Target, the molecular chaperone Tir from Prevotellaceae (possibly a single domain of it): MDEKKRIYVIFDHSADMLTFSEIKSSCNAEGSCNYFYTIDYSDDYNNKIKANSAIKTASVVLVMVDSNSKYLGGMYDYEIDSALHQEKPIIVVNKNGNRSIDLDNCPICLRNKFALHISNSPDIINAAILVWPLYYDMHKDEEKHSMYLEDSIYKHYNL

Starting design, a 90-residue minibinder: GKLTKEEKEKQEKQLKELKKQIKILKKLEDGSEEKEKQYEKIEKFLEGLKIKDVEFALKLIRELIKYDGENEGTKEVIRVILKFIFANLN

Here is the predicted structure of the unmutated complex.
């Protein structure tokens, strides 16, 4: 059996902890993924060091986006920038169900970056975690920007 | 959409064929010309399938990763399948 994938999750702890818990339970049915985040989210130097180290170990980074995300700043923005600088594959999960980049809500630091934008459906997240790191690694030296999954993938899952 | 019984049976045969070709890879020495040629054979096989079914594409990718997802030859073979999954806004 393959070693578990390490999935670092960037989200608004005050607003999206329930959504995070639902993803962790629904997208880890076979125990194939280890979802993690930095527990102490106060905006200080030690927490930034911990976040950088945690992100370094991740196979893929999930960024959860809701209507307040672009206003958060602090550790949320810092962690996104860290994932980008470390050249980690990034999947953006839209809480509102958008299947491509949500220009109204997407954090500014992600709007022109090579990242995959998906809805918050467990089936879609599971598929993305499998295929996006592969695609990202193969194409990261190209001038690519926001990506999304073909509609047929969503139709396959009756979405 | 949904697959017919005939389509499902065709996919099952194609998956079985991929598994046979992977068995041949397992017998070949890493870095050998024979193994490189076997990867090229698998790549041609997958190109010929003209994959349109997402679940089948994911199933094929899982089999390749299960064998040796870190091998550059395996990654090139997977790239053929990934062409059908992603779109961009360009």
């Amino acid at each position: 059996m393959d070693e578990k994938k390490r999935i670092y999750v960037i989200f608004d702890h005050s607003a999206d902890m329930l959504t995070f818990s639902e993803i962790k339970s629904s997208c880890n049915a076979e125990g194939s993924c280890n979802y993690f985040y930095t527990i102490d989210y106060s905006d200080d130097y030690n927490n930034k060091i911990k976040a950088n180290s945690a992100i370094k170990t991740a196979s893929v980074v999930l960024v959860m986006v809701d209507s307040n995300s672009k206003y958060l700043g602090g550790m949320y923005d810092y962690e996104i920038d860290s994932a980008l600088h470390q050249e980690k594959p990034i999947i953006v999960v839209n809480k509102n169900g958008n299947r491509s980049i949500d220009l109204d809500n997407c954090p500014i630091c992600l709007r022109n970056k090579f990242a995959l934008h998906i809805s918050n459906s467990p089936d879609i997240i599971n598929a993305a975690i499998l295929v996006w790191p592969l695609y990202y690694d193969m194409h990261k030296d190209e001038e690519k920007h926001s990506m999304y999954l073909e509609d047929s993938i969503y139709k396959h899952y009756n979405l | 959409g949904k697959l017919t019984k005939e389509e499902k049976e065709k996919q099952e045969k194609q998956l079985k064929e991929l598994k046979k070709q992977i068995k041949i890879l397992k017998k070949l020495e890493d870095g050998s010309e024979e193994k490189e040629k076997q990867y090229e054979k698998i790549e041609k096989f997958l190109e010929g399938l003209k994959i349109k079914d997402v679940e089948f594409a994911l199933k094929l990718i899982r089999e390749l990763i299960k064998y040796d997802g870190e091998n550059e030859g395996t990654k090139e073979v997977i790239r053929v399948i990934l062409k059908f999954i992603f779109a961009n806004l360009n």

The site on Tir combines a largely hydrophobic helical surface (Leu130, Val131, Trp132, Leu134, Tyr135, Met138), a loop running through Met147 to Glu150, and a following helix bearing Ile153 and His156. The binder lays its third and fourth helices against the helical surfaces and runs its C-terminal tail along the loop. All structures and outcomes described here are computed, and none is measured by experiment. Each mutant is made from and compared with the baseline, the best design at that point.

## Mutant 1: Leu89Glu

If the Leu89Glu swap is made, binding is predicted to be poorer. Leu89, in the binder's tail, rests against target Tyr148. The mutant cannot be placed reliably on the target, so loss of that hydrophobic contact is only a possible cause. The starting design remains the baseline.

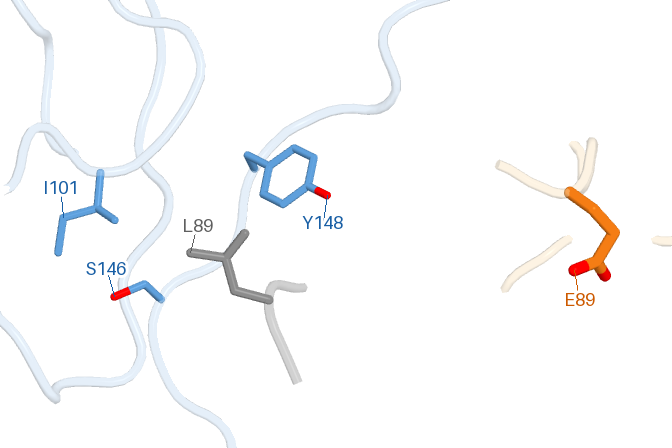
Leu89Glu overlaid on the earlier pose, with the old side chain gray, the new one orange, and target Ile101, Ser146 and Tyr148 blue. Throughout, dashed lines are the polar contacts of just the one model drawn; the discussion ignores those that don't recur across predictions.

## Mutant 2: Lys52Thr

Should the binder carry Lys52Thr, its affinity is expected to hold steady. Neither side chain makes a lasting target contact from this loop before helix 3, which probably explains why the charge is dispensable. The swap is not kept.

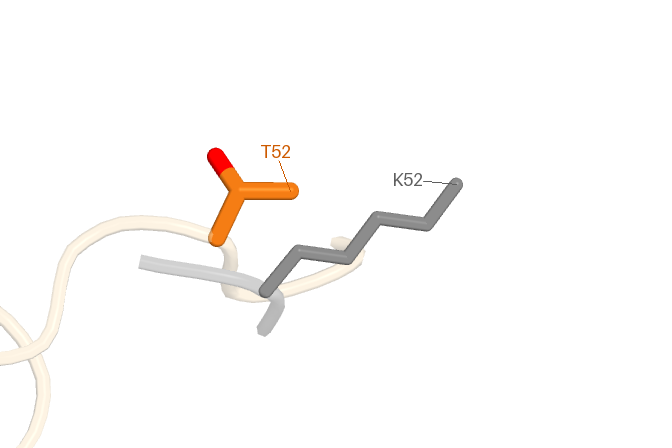
Lys52Thr, with no target residue near enough to be drawn.

## Mutant 3: Leu82His and Asn90Val

The mutant with Leu82His and Asn90Val is set against the baseline, and its computed binding is inferior. Leu82, on binder helix 4, lies among target Val131, Leu134, Tyr135 and Met138, whereas the terminal Asn90 has no stable partner. A polar histidine plausibly suits that greasy patch poorly, but the mutant's placement is uncertain and the swaps are not separated. Both are dropped.

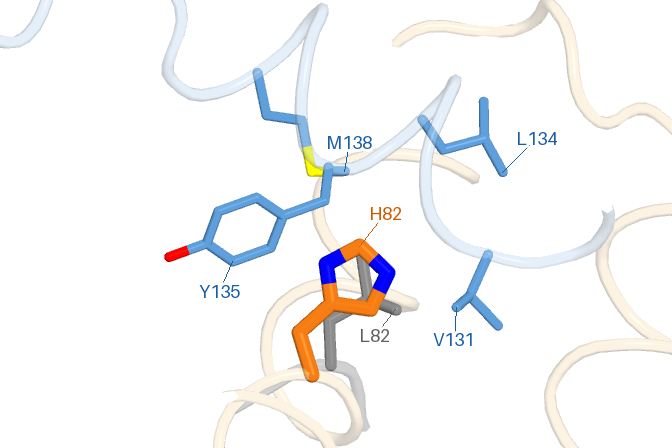
Leu82His beside target Val131, Leu134, Tyr135 and Met138.

## Mutant 4: Leu58Tyr and Ala87Arg

What Leu58Tyr and Ala87Arg do together is greatly boost predicted binding. On binder helix 3, Leu58 reaches only target Leu130, while the larger tyrosine also covers Val131 and Leu134. In the tail, Arg87 retains alanine's backbone hydrogen bond and packing with target Tyr148, and adds packing and a salt bridge with Glu150. Either swap could account for the gain, and nearby contacts also rearrange. This mutant becomes the baseline.

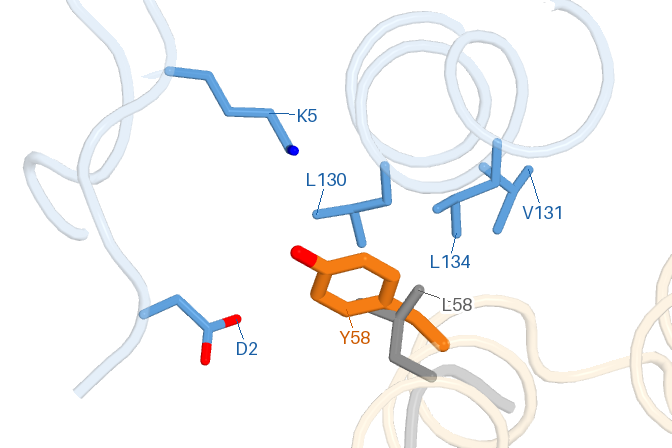
Leu58Tyr, with the old binder overlaid on the new pose, near target Leu130, Val131 and Leu134.

## Mutant 5: Asp53Leu

If Asp53Leu is introduced, modelled binding is poorer. Both residues touch target His156 from the loop before helix 3, and binder Glu55 gains a hydrogen bond to target Tyr157. The contacts do not explain the decline, although aspartate may be better at capping the start of the helix. Asp53 stays.

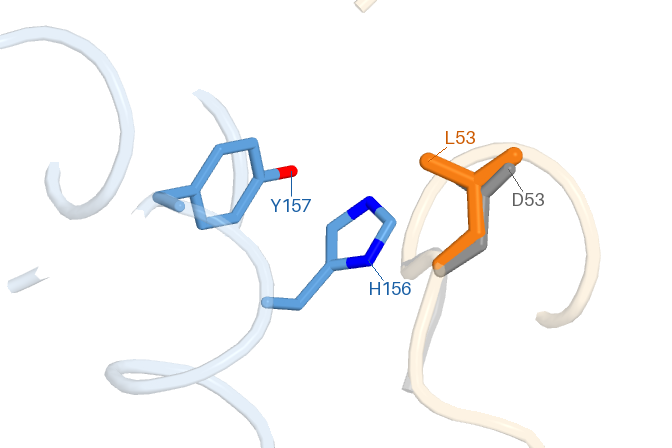
Asp53Leu beside target His156 and Tyr157.

## Mutant 6: Val54Phe and Glu55Tyr

Should the binder carry Val54Phe and Glu55Tyr, its predicted affinity falls sharply. On helix 3, Val54 fits against target Ala127, Val131 and Ile153. Phenylalanine extends to Ala128 and Leu149, and its backbone hydrogen-bonds to Tyr157. Binder Tyr55 leans on target Leu130, which glutamate only grazes, while binder Ile85 loses target Val131. The added bulk may crowd the interface, though neither swap can be singled out. Both are dropped.

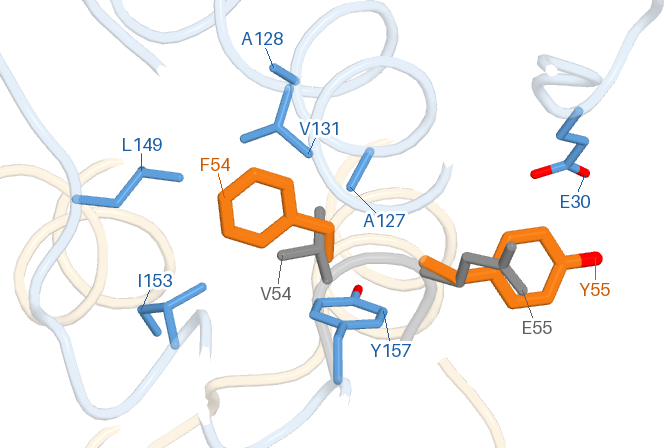
Val54Phe and Glu55Tyr with target Ala127, Ala128, Val131, Leu149, Ile153 and Tyr157.

## Mutant 7: Phe86Leu and Asn88Arg

Set against the baseline, the mutant with Phe86Leu and Asn88Arg is far inferior in computed binding. Phe86, just past binder helix 4, occupies a pocket of target Leu116, Val131, Trp132, Tyr135 and Leu149. Leucine no longer reaches Val131 or Leu149, and binder Val54 and Tyr58 also lose Val131. Arg88 preserves the contact with target Met147 and adds a hydrogen bond to His145. An underfilled pocket is a likely cause, though not one isolated here. Neither swap is kept.

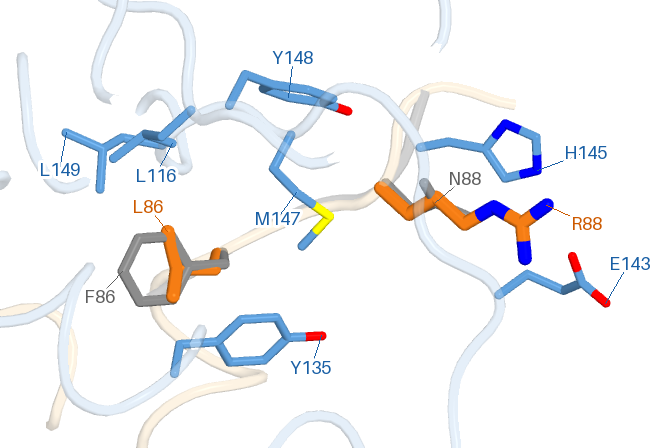
Phe86Leu and Asn88Arg with target Leu116, Tyr135, His145, Met147 and Leu149.

## Mutant 8: Leu89Glu

What Leu89Glu does on the present baseline is strongly boost predicted binding. Here Leu89 contacts target Ser100, Ile101 and Tyr148 and shares a backbone hydrogen bond with Ser146, whereas glutamate merely brushes Tyr148. Binder Arg87 trades its salt bridge with target Glu150 for a hydrogen bond to the Leu149 backbone, and binder Lys75 meets target Met138.

These contacts do not readily explain so large a gain. Since the same swap is unfavorable in mutant 1, its effect appears to depend on Tyr58, Arg87 or both. Glu89 joins them in the baseline.

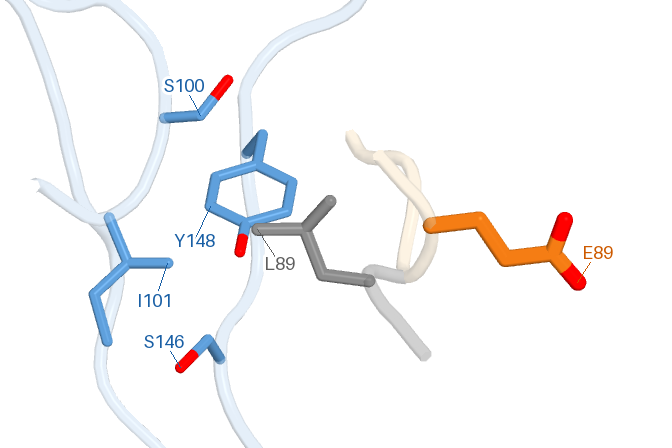
Leu89Glu beside target Ser100, Ile101, Ser146 and Tyr148.

## Mutant 9: Glu89Arg and Asn90Glu

If Glu89Arg and Asn90Glu are made, binding is expected to be comparable. Binder residue 89 skims target Tyr148 with either charge, and residue 90 gives up only faint contact with target Ser100 and Tyr148. The tip of the tail seems too loosely engaged for these charges to matter much. The baseline is unchanged.

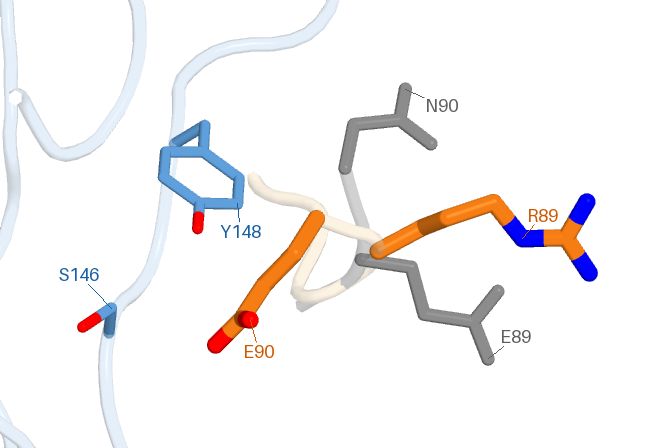
Glu89Arg and Asn90Glu near target Ser146 and Tyr148.

## Mutant 10: Val54Met

Should the binder carry Val54Met, its modelled affinity holds steady. Methionine keeps target Ala127 and Val131 and exchanges Ile153 for Leu149 and Tyr157. Binder Lys52 gains a salt bridge with target Glu150, but hydrogen bonds from binder Ile85 and Arg87 to the target's Glu150 and Leu149 backbones are lost. The gains and losses may cancel, and Val54 stays.

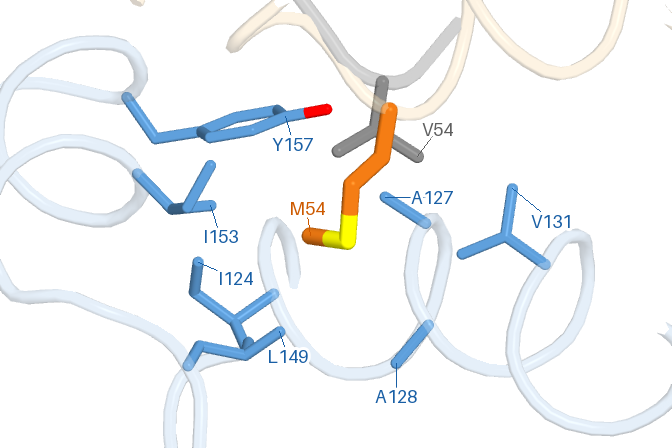
Val54Met among target Ala127, Val131, Leu149, Ile153 and Tyr157.

## Mutant 11: Tyr58Arg

The Tyr58Arg mutant is compared with the baseline, and its predicted binding is far inferior. Tyrosine covers target Leu130 and Val131, while arginine holds only Leu130. A flexible, charged side chain is presumably a poor substitute for a ring on this hydrophobic surface. Tyr58 is retained.

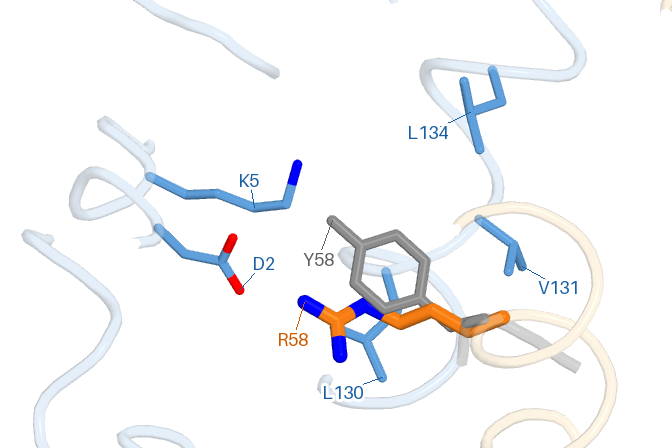
Tyr58Arg with target Asp2, Lys5, Leu130, Val131 and Leu134.

## Mutant 12: Tyr58Phe and Arg87His

What Tyr58Phe and Arg87His do together is greatly reduce computed binding. The binder shifts on the target, and Phe58 touches target Ala127 and Ile153 as well as Leu130 and Val131. His87 keeps the backbone pairing with target Tyr148 and hydrogen-bonds to Glu150, but lacks the bond to the Leu149 backbone and the salt bridge with Asp151 that arginine makes in this baseline. The missing hydroxyl, the missing arginine or both may be responsible. Neither swap is kept.

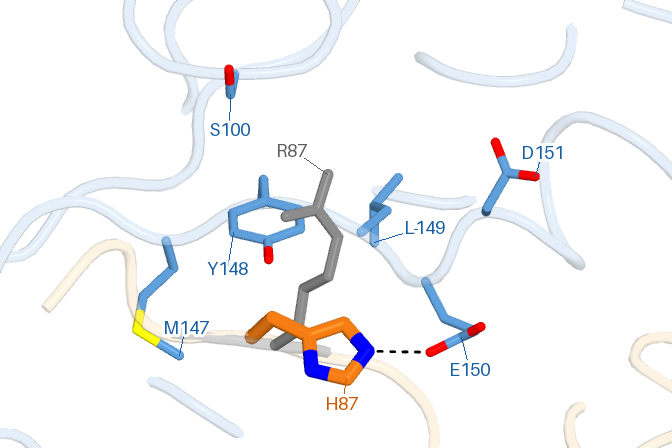
Arg87His beside target Tyr148, Leu149, Glu150 and Asp151.

## Mutant 13: Lys52Arg and Arg87Tyr

If Lys52Arg and Arg87Tyr are made, predicted binding is comparable. Binder Arg52 adds target His156 to lysine's contact with Ser152. Tyr87 loses arginine's polar side-chain bonds but preserves the backbone pairing and the packing along target Tyr148, Leu149 and Glu150. This suggests that a salt bridge from position 87 is not essential, although Arg52 could be compensating. The baseline stands.

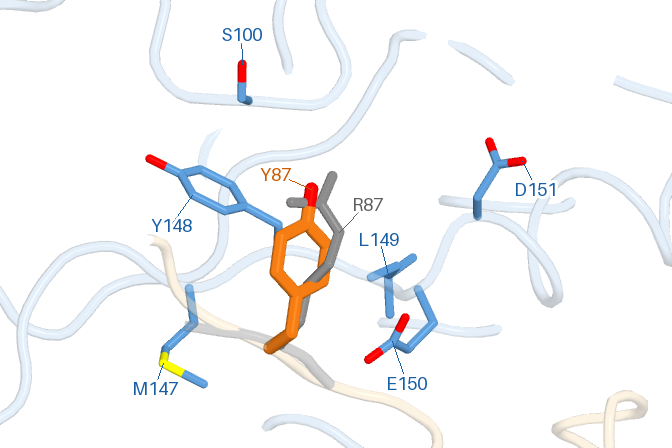
Arg87Tyr beside target Tyr148, Leu149, Glu150 and Asp151.

## Mutant 14: Phe86Tyr

Should the binder carry Phe86Tyr, its affinity is expected to fall steeply. The ring touches the same pocket residues, and tyrosine adds a hydrogen bond to the backbone of target Trp132. However, binder Ile85 loses target Val131, and binder Arg87 trades its bond to target Leu149 for a salt bridge with Glu150. Burying a hydroxyl in this pocket may cost more than the new bond repays. Phe86 stays.

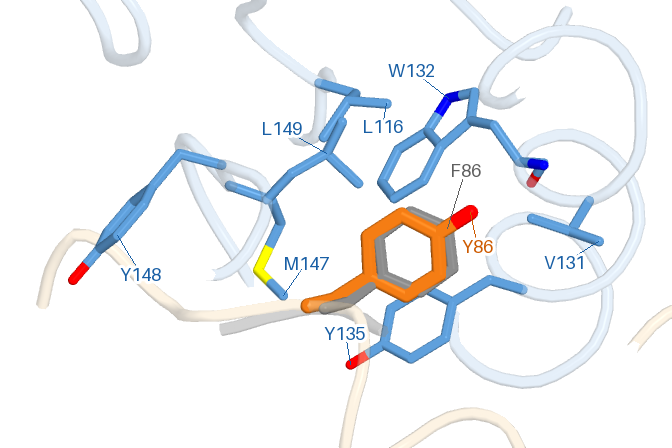
Phe86Tyr among target Leu116, Val131, Trp132, Tyr135 and Leu149.

## Mutant 15: Ile78Met and Ile85Ala

The mutant with Ile78Met and Ile85Ala, both on helix 4, is set against the baseline, and its modelled binding is about the same. Either residue at 78 meets target Met138. Ala85 gives up isoleucine's packing with target Val131 and Ile153 but keeps the backbone hydrogen bond with Glu150. Binder Leu82 picks up target Val131 and Met138, perhaps making up the difference. Neither swap is carried forward.

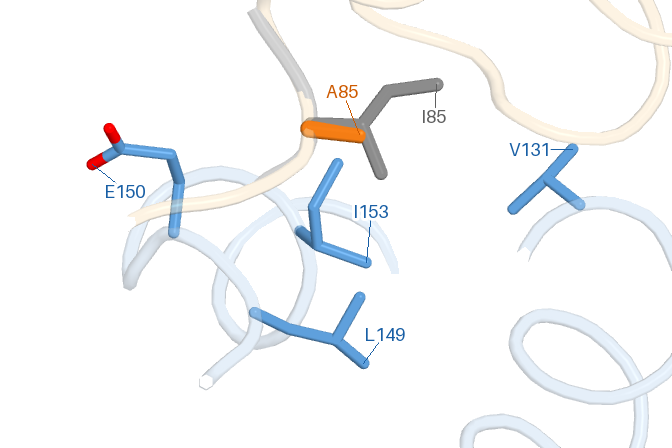
Ile85Ala with target Val131, Leu149, Glu150 and Ile153.

## Mutant 16: Leu82Phe

What Leu82Phe does is boost predicted binding. In the baseline, Leu82 rests only on target Tyr135, whereas phenylalanine spans Leu134, Tyr135, Met138 and His139. Binder Arg79 also gains a hydrogen bond to target His139, although binder Ile85 slips off target Val131. The broad nonpolar ring seems to cover this helical face more fully. This mutant becomes the baseline.

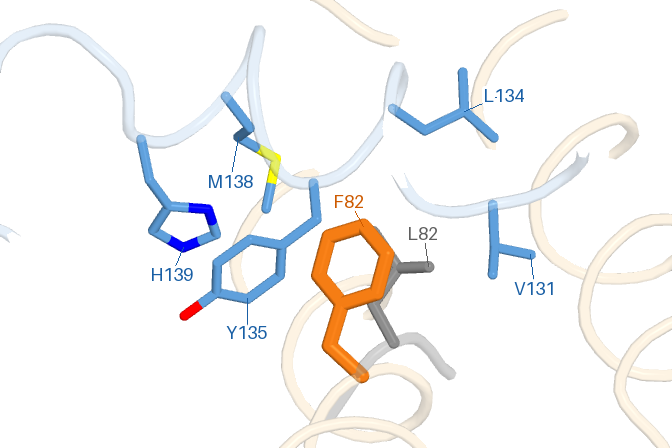
Leu82Phe with target Val131, Leu134, Tyr135, Met138 and His139.

## Mutant 17: Glu55Val

If Glu55Val is made, computed binding is comparable. From binder helix 3, glutamate only grazes target Leu130, and valine is similarly marginal against Met1 and Leu130. The position appears to lie on the rim of the interface, and the swap is not kept.

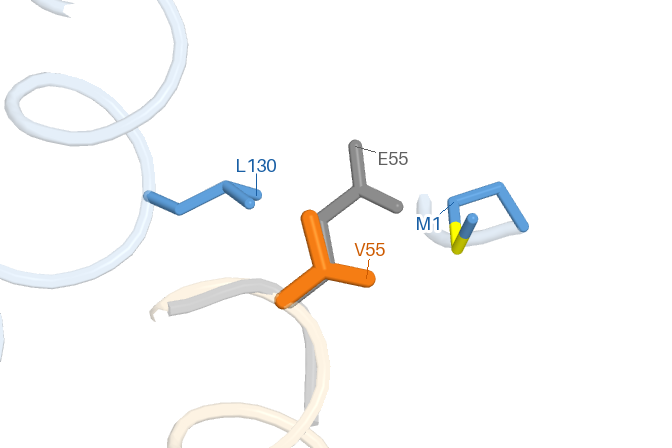
Glu55Val near target Met1 and Leu130.

## Mutant 18: Phe86Val

Should the binder carry Phe86Val, its predicted affinity falls. Valine touches target Tyr135 and Met147 but loses Leu116, Val131, Trp132 and Leu149, probably because it is too short to fill the pocket. Binder Tyr58 also loses target Val131, and binder Arg79 its bond to target His139. Phe86 is retained.

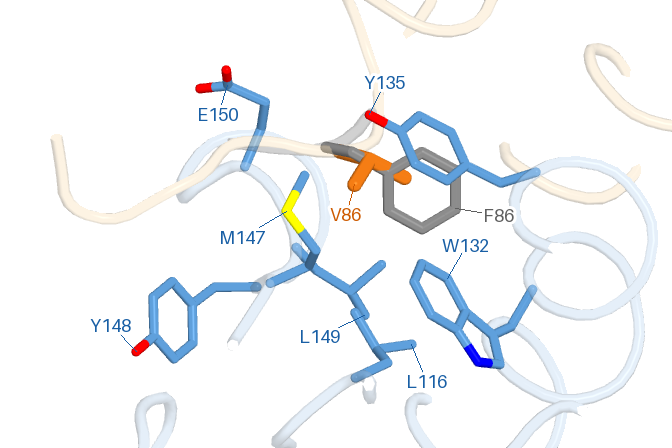
Phe86Val with target Leu116, Trp132, Tyr135, Met147 and Leu149.

## The resulting design

The best design overall is mutant 16, which carries Leu58Tyr, Leu82Phe, Ala87Arg and Leu89Glu. It is predicted to bind far better than the starting design, and its interface is modelled with confidence.

Final sequence: GKLTKEEKEKQEKQLKELKKQIKILKKLEDGSEEKEKQYEKIEKFLEGLKIKDVEFAYKLIRELIKYDGENEGTKEVIRVIFKFIFRNEN

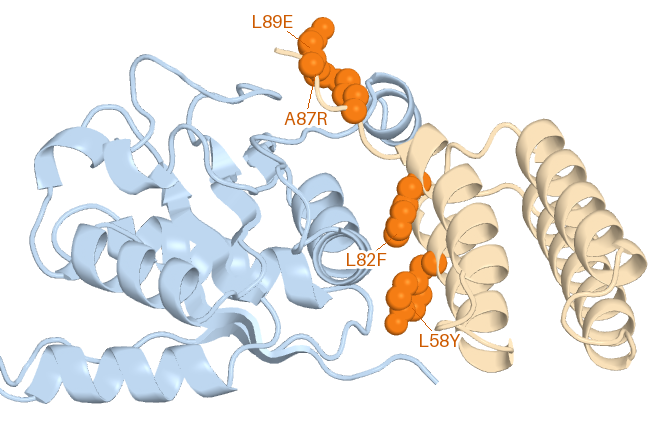
The final complex, with the target pale blue, the binder pale orange, and side chains that differ from the start as orange spheres.

The predictions favor a binder that covers Tir's hydrophobic helical surface with aromatic rings. Binder position 86 prefers phenylalanine for the pocket around target Trp132, position 82 prefers phenylalanine against target Tyr135 and Met138, and position 58 does best with tyrosine over target Leu130 and Val131. A modest hydrophobic residue, valine or methionine, suffices at binder position 54.

Along the target loop, the favored arrangement pairs the backbones of binder residues 85 and 87 with target Glu150 and Tyr148. A long side chain at 87 lies along that loop, either arginine or, alongside Arg52, tyrosine. Aspartate is preferred to leucine at binder position 53, as is glutamate at 89, though only with Tyr58 and Arg87 in place. Binder positions 52, 55 and 90 tolerate some variation.

The predictions disfavor a smaller or hydroxyl-bearing residue at binder position 86 and arginine at 58. On the weaker evidence of paired swaps, they also disfavor histidine at 82, bulky rings at both 54 and 55, and Phe58 combined with His87. Extra contacts alone do not ensure better predicted binding, which appears to depend on each side chain matching its patch of Tir in size and polarity.